The target is the universal stress protein from Bacillaceae, with this sequence: MIIMYKNILVPIDGSDGSRQALAIGTDLAKKDEAELTVVLVNEEMVMPSYRAGYPISGQHPGVLEKDLRQADASVERHQEFLSEAKSDVQTRHPKVTTQLLEGEPAHSICEYAERKDMDIIVIGSRGLSGLKKLVLGSVSQKVVSHANCPVLVAK
The starting binder is a minibinder of 78 residues: DEEIERIVELLDELGASIAFFKLNGKEVYIVKDPDGNYIVRVFEEKDGRFRKFKAIIEKKESLIEFLRILRELRELSQ

Predicted structure:
Amino acid sequence: MIIMYKNILVPIDGSDGSRQALAIGTDLAKKDEAELTVVLVNEEMVMPSYRAGYPISGQHPGVLEKDLRQADASVERHQEFLSEAKSDVQTRHPKVTTQLLEGEPAHSICEYAERKDMDIIVIGSRGLSGLKKLVLGSVSQKVVSHANCPVLVAK
Amino acid sequence: DEEIERIVELLDELGASIAFFKLNGKEVYIVKDPDGNYIVRVFEEKDGRFRKFKAIIEKKESLIEFLRILRELRELSQ
């Protein structure tokens, strides 16, 4: 290959499309001997839930602490998911890193790719099963629209 | 040049259904259909004008040449 990508980014979310994207991204990384970065975006709300009409006060410190524990548990679950994905990839390609991102998925993915100078993004679709057209999810469509590097969309 | 060829090869080798990239200010989408043809859509917004172009290309080499021509164009003429 005359052109070799060095930094490949694969966002995942547990869907079949993201698993296909990870397989494709791993194969590309093997061919190019590239660094593969697998990212998962934690978009779960870390802010306390508030009922309409109630001001925030210091009268409920236990509620805030419970919300922080739920946020920590959410991070732990997402990290476990990433660890499993990393283990699966490492059997085929040991140059793999994982990163948990926080926030809105498409923005976080594109910001990370730009900040880390990713050469290419491999992202999943909602699938082609029973359809003649590729169906992009909202995250995939936004990534395609905003990325500063090439994007491959897995079927 | 070589990135163009690589992206086209990835459509064939890795089972990717679509490639998207920017080429001299143009947004390029390439889909390989089941018959083996390449469906290319090009979009450009420049000076407040929106232009689009669609081509169906049968040969990989012709696709690469078309993309090279697109890279050298200052703007779509349509």
Every structure, contact and verdict on binding given here is a computed prediction, with no experiment behind it.

Should methionine in place of Ile18 be avoided? Not necessarily; the prediction is neutral, level with the starting binder, which serves as the first reference. Ile18 sits in the binder's first strand, where it packs against the target's Leu134 and Val153 while its backbone hydrogen-bonds with the backbone of Val153. In the model, Met18 keeps the backbone pairing and the packing on Val153 but gives up Leu134. One nonpolar side chain replaces another, which probably explains why so little changes. The reference keeps Ile18.

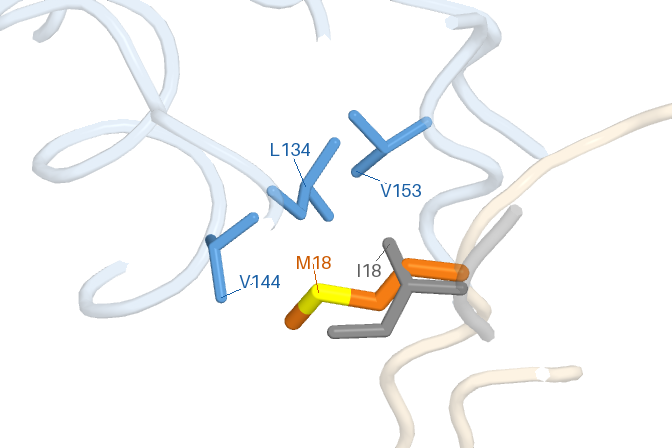
Methionine in place of Ile18, with the old side chain in gray, the new one in orange and the target's Leu134, Val144 and Val153 in blue. Only one of the repeated predictions is pictured each time, with dashes for its possible hydrogen bonds; the description keeps to bonds found in a majority of the models.

Weaker or stronger: the binder with leucine in place of Glu13 and serine in place of Ala19? Weaker, by prediction. Glu13 lies on the binder's first helix and forms a salt bridge with the target's Lys31. Ala19, in the first strand, makes only slight contact with the target's Val151 and Leu152. The model finds no settled placement for the new side chains, so there are no new contacts to read. Leucine has no charge to offer Lys31, which may be part of the loss, but the two substitutions come together and neither can be singled out. The reference is still the starting binder.

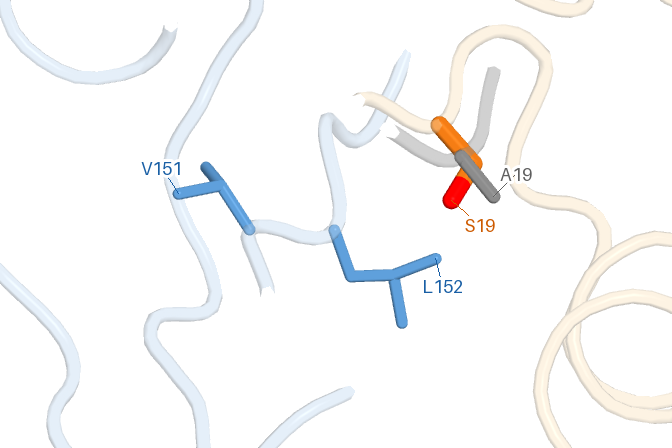
Serine in place of Ala19, near the target's Val151 and Leu152.

Would glutamate in place of Gly15 strengthen how the binder grips the target? No, binding is predicted to stay roughly where it was. Gly15 is in the loop between the first helix and the first strand, brushing the target's Ile24 and Lys155. Glu15 still only brushes Lys155, and nearby Leu10 loses its packing on the target's Leu152. Opposite charges could attract here, but the model shows no salt bridge, which fits the lack of any gain. Gly15 stays in the reference.

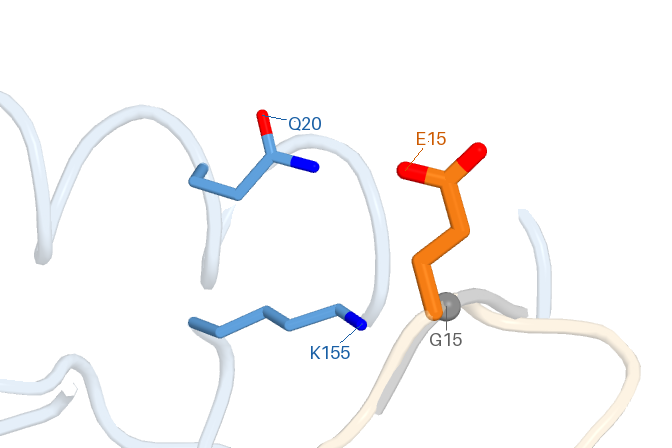
Glutamate in place of Gly15, with the target's Gln20 and Lys155.

Kindly say what you would expect lysine in place of Phe20 to do to the strength of binding, if anything. Probably nothing; the prediction puts it level with the reference. Phe20 is in the first strand, packing on the target's Val144, with its backbone hydrogen-bonded to that of Val151. Lys20 keeps both contacts, packs on Val151 as well, and adds side-chain hydrogen bonds to the backbone of Val144 and Ala147. Elsewhere, Ser17 gains a hydrogen bond to the backbone of Val153, while Leu14 loses its packing on Ile24. The likely reading is an even trade, an aromatic ring for a long chain with a polar end. The reference keeps Phe20.

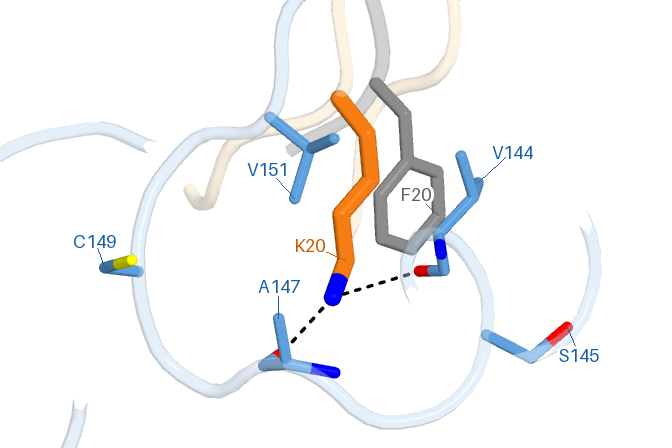
Lysine in place of Phe20, with the target's Val144, Ser145, Ala147, Cys149 and Val151.

Is binding to the target enhanced by the variant with proline in place of Glu9 and threonine in place of Leu10? No, it is predicted to be diminished. Both residues are on the first helix: Glu9 barely meets the target's Met1, while Leu10 packs on Leu28 and Leu152. The variant has no confidently modelled contacts at either position. Proline fits poorly within a helix and threonine is smaller and more polar than leucine, so either could be at fault; the step does not separate them. The reference is unchanged.

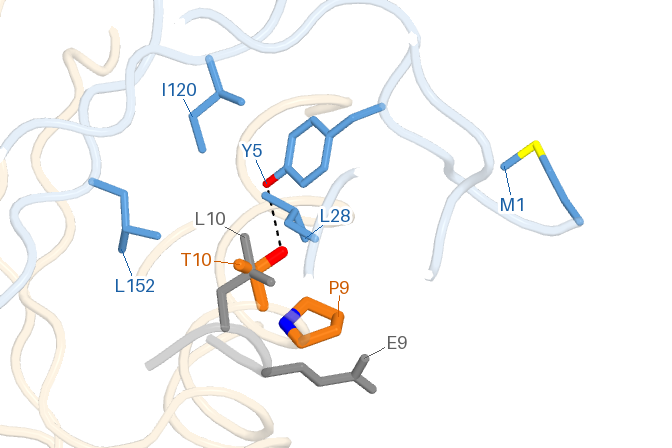
Threonine in place of Leu10 and proline in place of Glu9, with the target's Met1, Tyr5, Leu28, Ile120 and Leu152.

Should asparagine in place of Phe20 be avoided? Yes, binding is predicted to drop. This is the same strand position where Phe20 packs on the target's Val144 and pairs through its backbone with Val151. With Asn20 the model no longer gives a reliable placement, so the fate of those contacts is unknown. Asparagine is polar and much shorter than either phenylalanine or lysine, so it may simply offer too little to cover Val144. Phe20 remains in the reference.

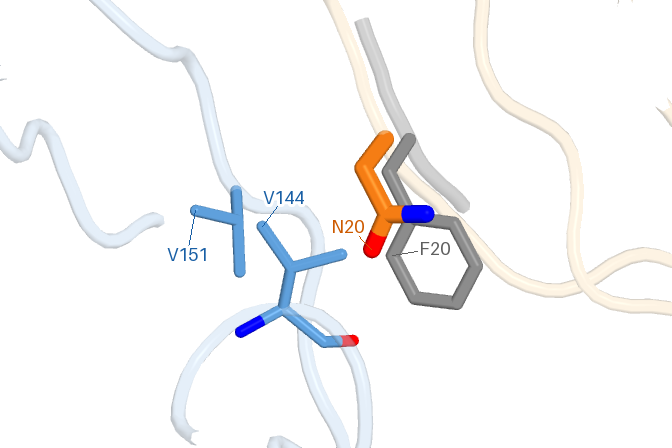
Asparagine in place of Phe20, with the target's Val144 and Val151.

Weaker or stronger: the binder with valine in place of Glu3 and glutamine in place of Phe21? Weaker, as far as the prediction goes. Glu3, near the start of the first helix, lightly touches the target's Ile3, Tyr5 and Pro150. Phe21, in the first strand, packs on Pro150. Neither new side chain is placed with confidence. Glutamine lacks the aromatic ring that phenylalanine sets against the proline, a plausible source of the loss, though valine arrives in the same step and may share the blame. The reference keeps Glu3 and Phe21.

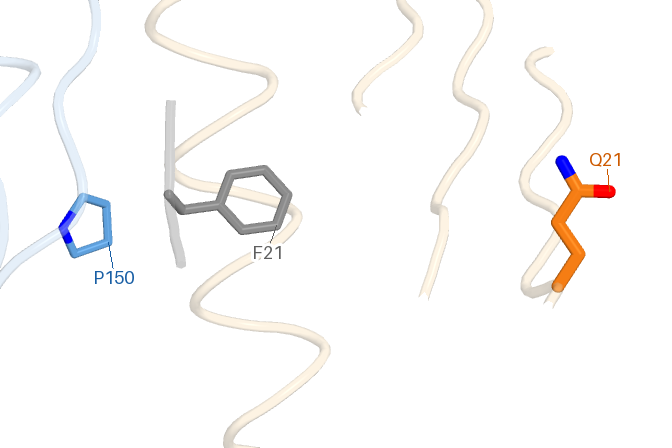
Glutamine in place of Phe21, laid onto the earlier design's pose, with the target's Pro150.

Would glutamate in place of Ser17 strengthen how the binder grips the target? No, the predicted binding hardly moves. Ser17 opens the first strand, packing on the target's Leu134 and Lys155, with its backbone hydrogen-bonded to that of Val153. For Glu17 the model offers no dependable contacts, so nothing shows what replaces these. The contacts therefore do not explain why the binding holds level. Ser17 stays.

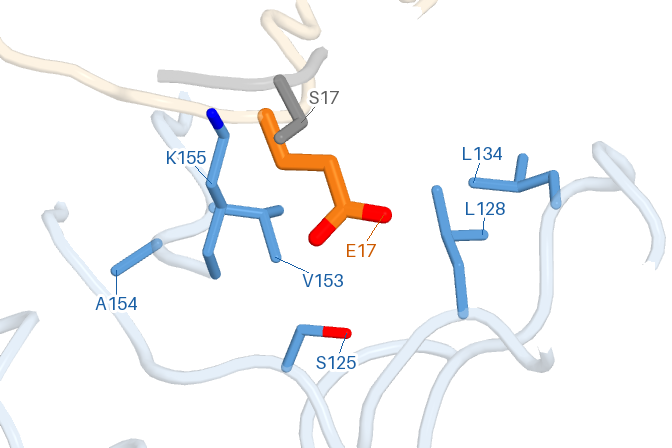
Glutamate in place of Ser17, with the target's Ser125, Leu128, Leu134, Val153, Ala154 and Lys155.

Kindly say what you would expect tyrosine in place of Leu14 to do to the strength of binding, if anything. Probably strengthen it, and by a large margin in the prediction. Leu14 is at the end of the first helix, packing on the target's Ile24 and Leu28. Tyr14 keeps Ile24, exchanges Leu28 for Asp27, and forms a hydrogen bond to Asp27. Around it, Ala16 gains packing on Lys155, Phe20 on Val153 and Ser17 on Leu152, while Ser17 loses its backbone bond with Val153 and its packing on Lys155, and Leu10 loses Leu152. Tyrosine probably suits this spot because it pairs an aromatic ring with a polar hydroxyl. The reference now carries Tyr14.

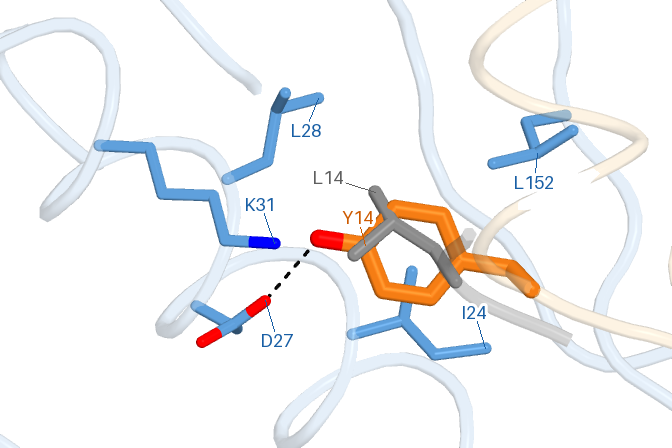
Tyrosine in place of Leu14, with the target's Ile24, Asp27, Leu28, Lys31 and Leu152.

Is binding to the target enhanced by the variant with proline in place of Glu13 and tyrosine in place of Ser17? No, it is predicted to be greatly diminished. Glu13, on the helix, holds its salt bridge with the target's Lys31, and Ser17 in this reference packs on Leu152. Neither replacement has a confident placement. Proline disfavors a helix and cannot form the salt bridge, which may well matter, but the bulky Tyr17 comes with it and the two effects cannot be divided. The reference keeps Glu13 and Ser17.

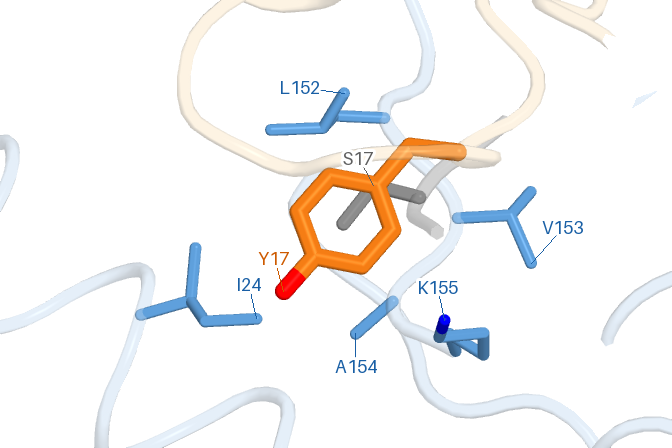
Tyrosine in place of Ser17, with the target's Ile24, Leu152, Val153, Ala154 and Lys155.

Should lysine in place of Phe20 be avoided now that Tyr14 is in the reference? Yes, binding is predicted to drop. Phe20 now packs on the target's Leu136, Val144 and Val153, more than it did in the starting binder. Lys20 holds Val144 and the backbone pairing with Val151, and its side chain hydrogen-bonds to the backbone of Val144 and Ala147, but Leu136 and Val153 are given up. Ile18 gains packing on Val153, and Ala16 loses Lys155. With Ser17 alongside, the lost nonpolar packing probably outweighs the new hydrogen bonds. Phe20 stays.

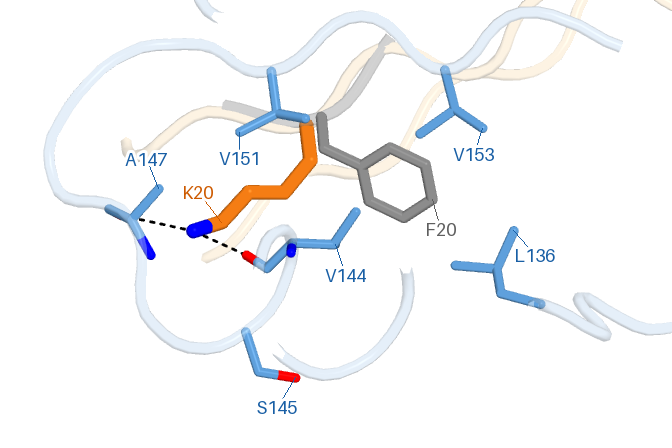
Lysine in place of Phe20, with the target's Leu136, Val144, Ser145, Ala147, Val151 and Val153.

Weaker or stronger: the binder with alanine in place of Ser17 and lysine in place of Phe20? Stronger, by prediction. Ser17 packs only on the target's Leu152 in this reference; Ala17 packs on Leu134 and Lys155 and has a backbone hydrogen bond with Val153. Lys20 makes the same exchange as in the previous step. Leu10 and Ala16 gain packing on Leu152, Ile18 gains Val153, and Ala16 gives up Lys155. Since lysine alone lowers the prediction against this same reference, the better result depends on alanine being present, perhaps because its small nonpolar side chain suits Leu134. Whether alanine would do as well without lysine is untested. Both substitutions enter the reference.

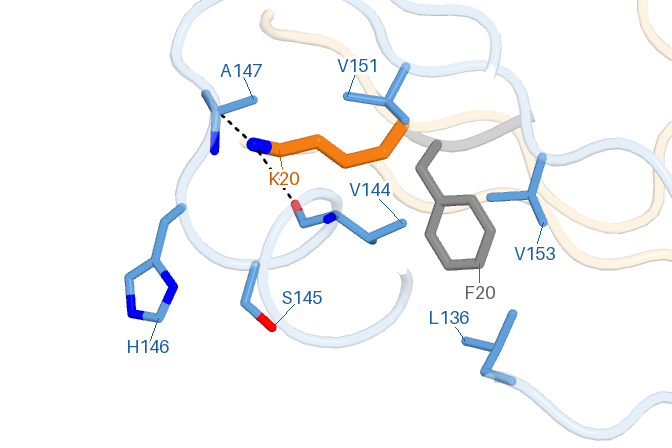
Lysine in place of Phe20, with the target's Leu136, Val144, Ser145, His146, Ala147, Val151 and Val153.

Would methionine in place of Glu3 strengthen how the binder grips the target? No, binding is predicted to stay about the same. Glu3, on the first helix, only grazes the target's Ile3, whereas Met3 packs on it. A nonpolar side chain does meet isoleucine more fully, but this one added contact is probably too small to register. The reference keeps Glu3.

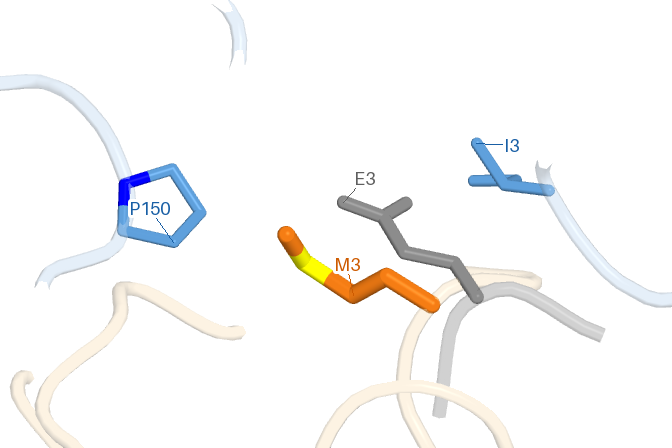
Methionine in place of Glu3, with the target's Ile3 and Pro150.

Kindly say what you would expect asparagine in place of Gly15 to do to the strength of binding, if anything. Probably strengthen it, according to the prediction. In the loop after the first helix, Gly15 makes only slight contact with the target's Lys155. Asn15 forms a hydrogen bond to that lysine. Glycine has no side chain to offer, so the polar amide of asparagine is a likely source of the gain; glutamate, tried here in the starting binder, only brushes Lys155. Asn15 joins the reference.

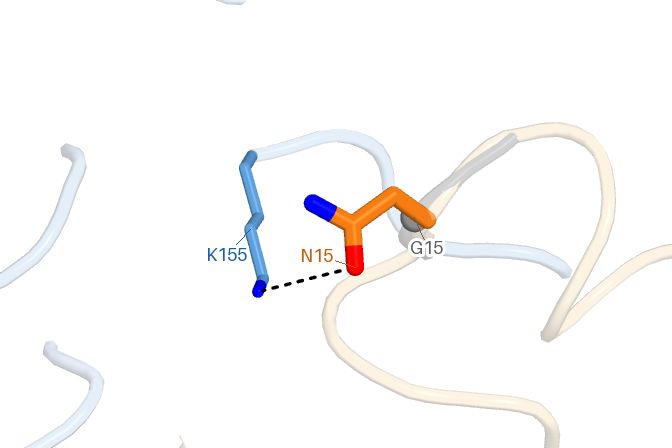
Asparagine in place of Gly15, with the target's Lys155.

Is binding to the target enhanced by the variant with methionine in place of Lys20 and threonine in place of Val31? No, it is predicted to be essentially unaltered. Lys20 hydrogen-bonds to the backbone of the target's Val144 and Ala147, packs on Val144 and pairs through its backbone with Val151. Met20 loses the side-chain hydrogen bonds but packs on both Val144 and Val151, with the backbone pairing intact. Residue 31, in the second strand, has no steady contact with the target before or after. Added nonpolar packing probably offsets the lost hydrogen bonds. The reference retains Lys20 and Val31.

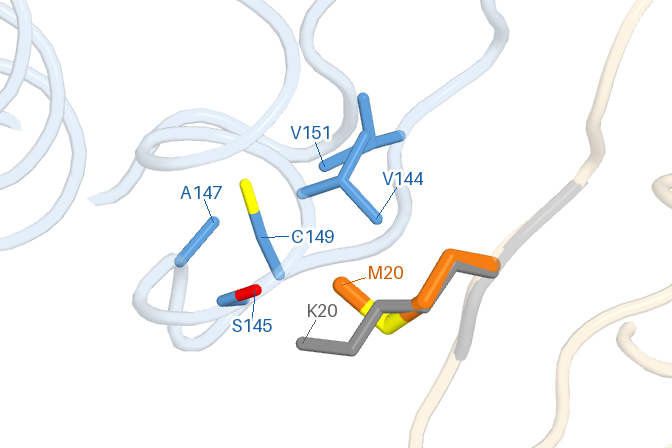
Methionine in place of Lys20, with the target's Val144, Ser145, Ala147, Cys149 and Val151.

Should glycine in place of Glu2 and methionine in place of Ile18 be avoided? No, together they are predicted to boost binding. Glu2, at the start of the first helix, packs on the target's Met1 and Ile3, which Gly2 barely meets. In the strand, Ile18 packs on Leu136 and Val153; Met18 keeps Val153 and its backbone pairing, and takes up Val144 in place of Leu136. Methionine's longer, flexible chain may help it reach Val144. On its own in the starting binder this methionine is neutral, but the reference has changed since, so the credit cannot be assigned. Gly2 and Met18 are both carried forward.

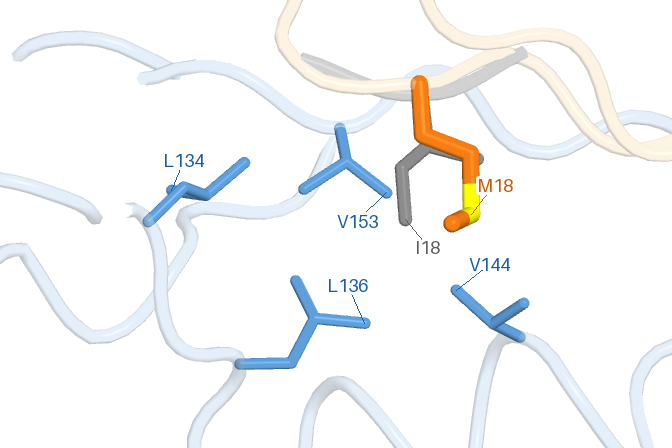
Methionine in place of Ile18, with the target's Leu134, Leu136, Val144 and Val153.

Weaker or stronger: the binder with leucine in place of Ile7? Neither, by prediction. Ile7, on the first helix, lightly touches the target's Tyr5, Ile120 and Pro150. Leu7 packs more firmly on Pro150, but its contacts with the other two no longer appear. The two side chains are equally nonpolar and the same size, so a level result is unsurprising. The reference keeps Ile7.

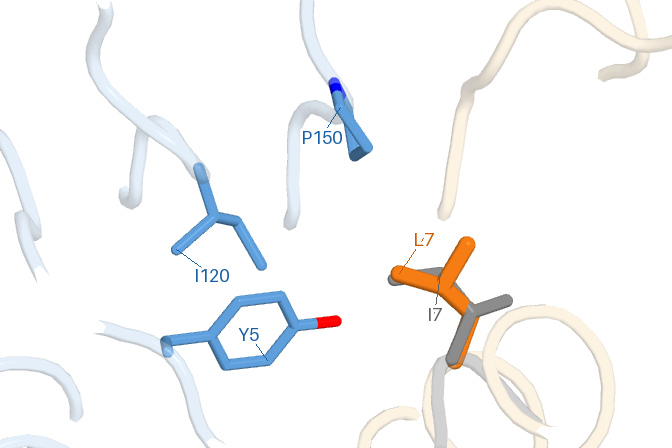
Leucine in place of Ile7, with the target's Tyr5, Ile120 and Pro150.

The reference standing at this point is the best design of all, predicted to bind far better than the starting binder. It carries Gly2, Tyr14, Asn15, Ala17, Met18 and Lys20: DGEIERIVELLDEYNAAMAKFKLNGKEVYIVKDPDGNYIVRVFEEKDGRFRKFKAIIEKKESLIEFLRILRELRELSQ

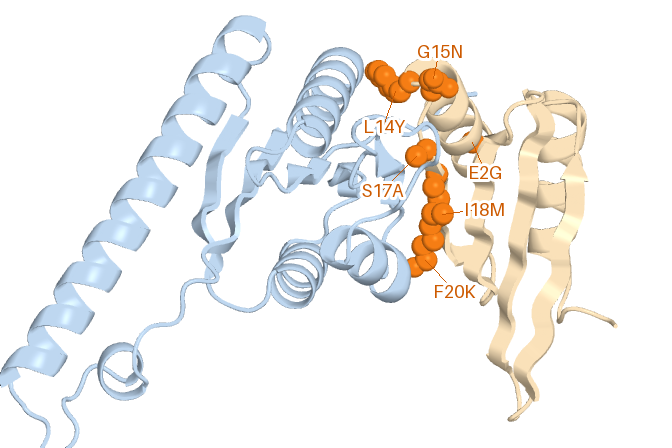
The whole final complex, with the target in pale blue, the binder in pale orange and the side chains that differ from the start as orange spheres.

What does this target want from a binder? The predictions favor a helix and a neighboring strand that share the work. On the helix, position 14 matters most clearly: tyrosine, which packs on the target's Ile24 and hydrogen-bonds to Asp27, is far better than leucine. Position 10 seems to want a large nonpolar side chain against Leu28 and Leu152, and position 13 an acid facing Lys31, though each was replaced only alongside another substitution. Arg6, never varied, pairs with Asp32 in the final model. Proline within this helix is best avoided, with the same caution, since it never appears alone.

In the loop, position 15 favors asparagine, which can hydrogen-bond to Lys155; glutamate there brings no gain. Along the strand, backbone pairing with Val151 and Val153 runs through the final model. Position 17 favors a small alanine, seen only together with Lys20, while position 18 accepts isoleucine or methionine beside Val153. Position 20 needs reach: lysine and methionine come out level in the later design, phenylalanine is better than lysine while Ser17 is present, and short, polar asparagine is a poor choice. Position 21 probably wants an aromatic ring against Pro150, though its one replacement was paired with another. Positions 3 and 7 tolerate the single nonpolar changes tried, so they promise less than positions 14 and 15.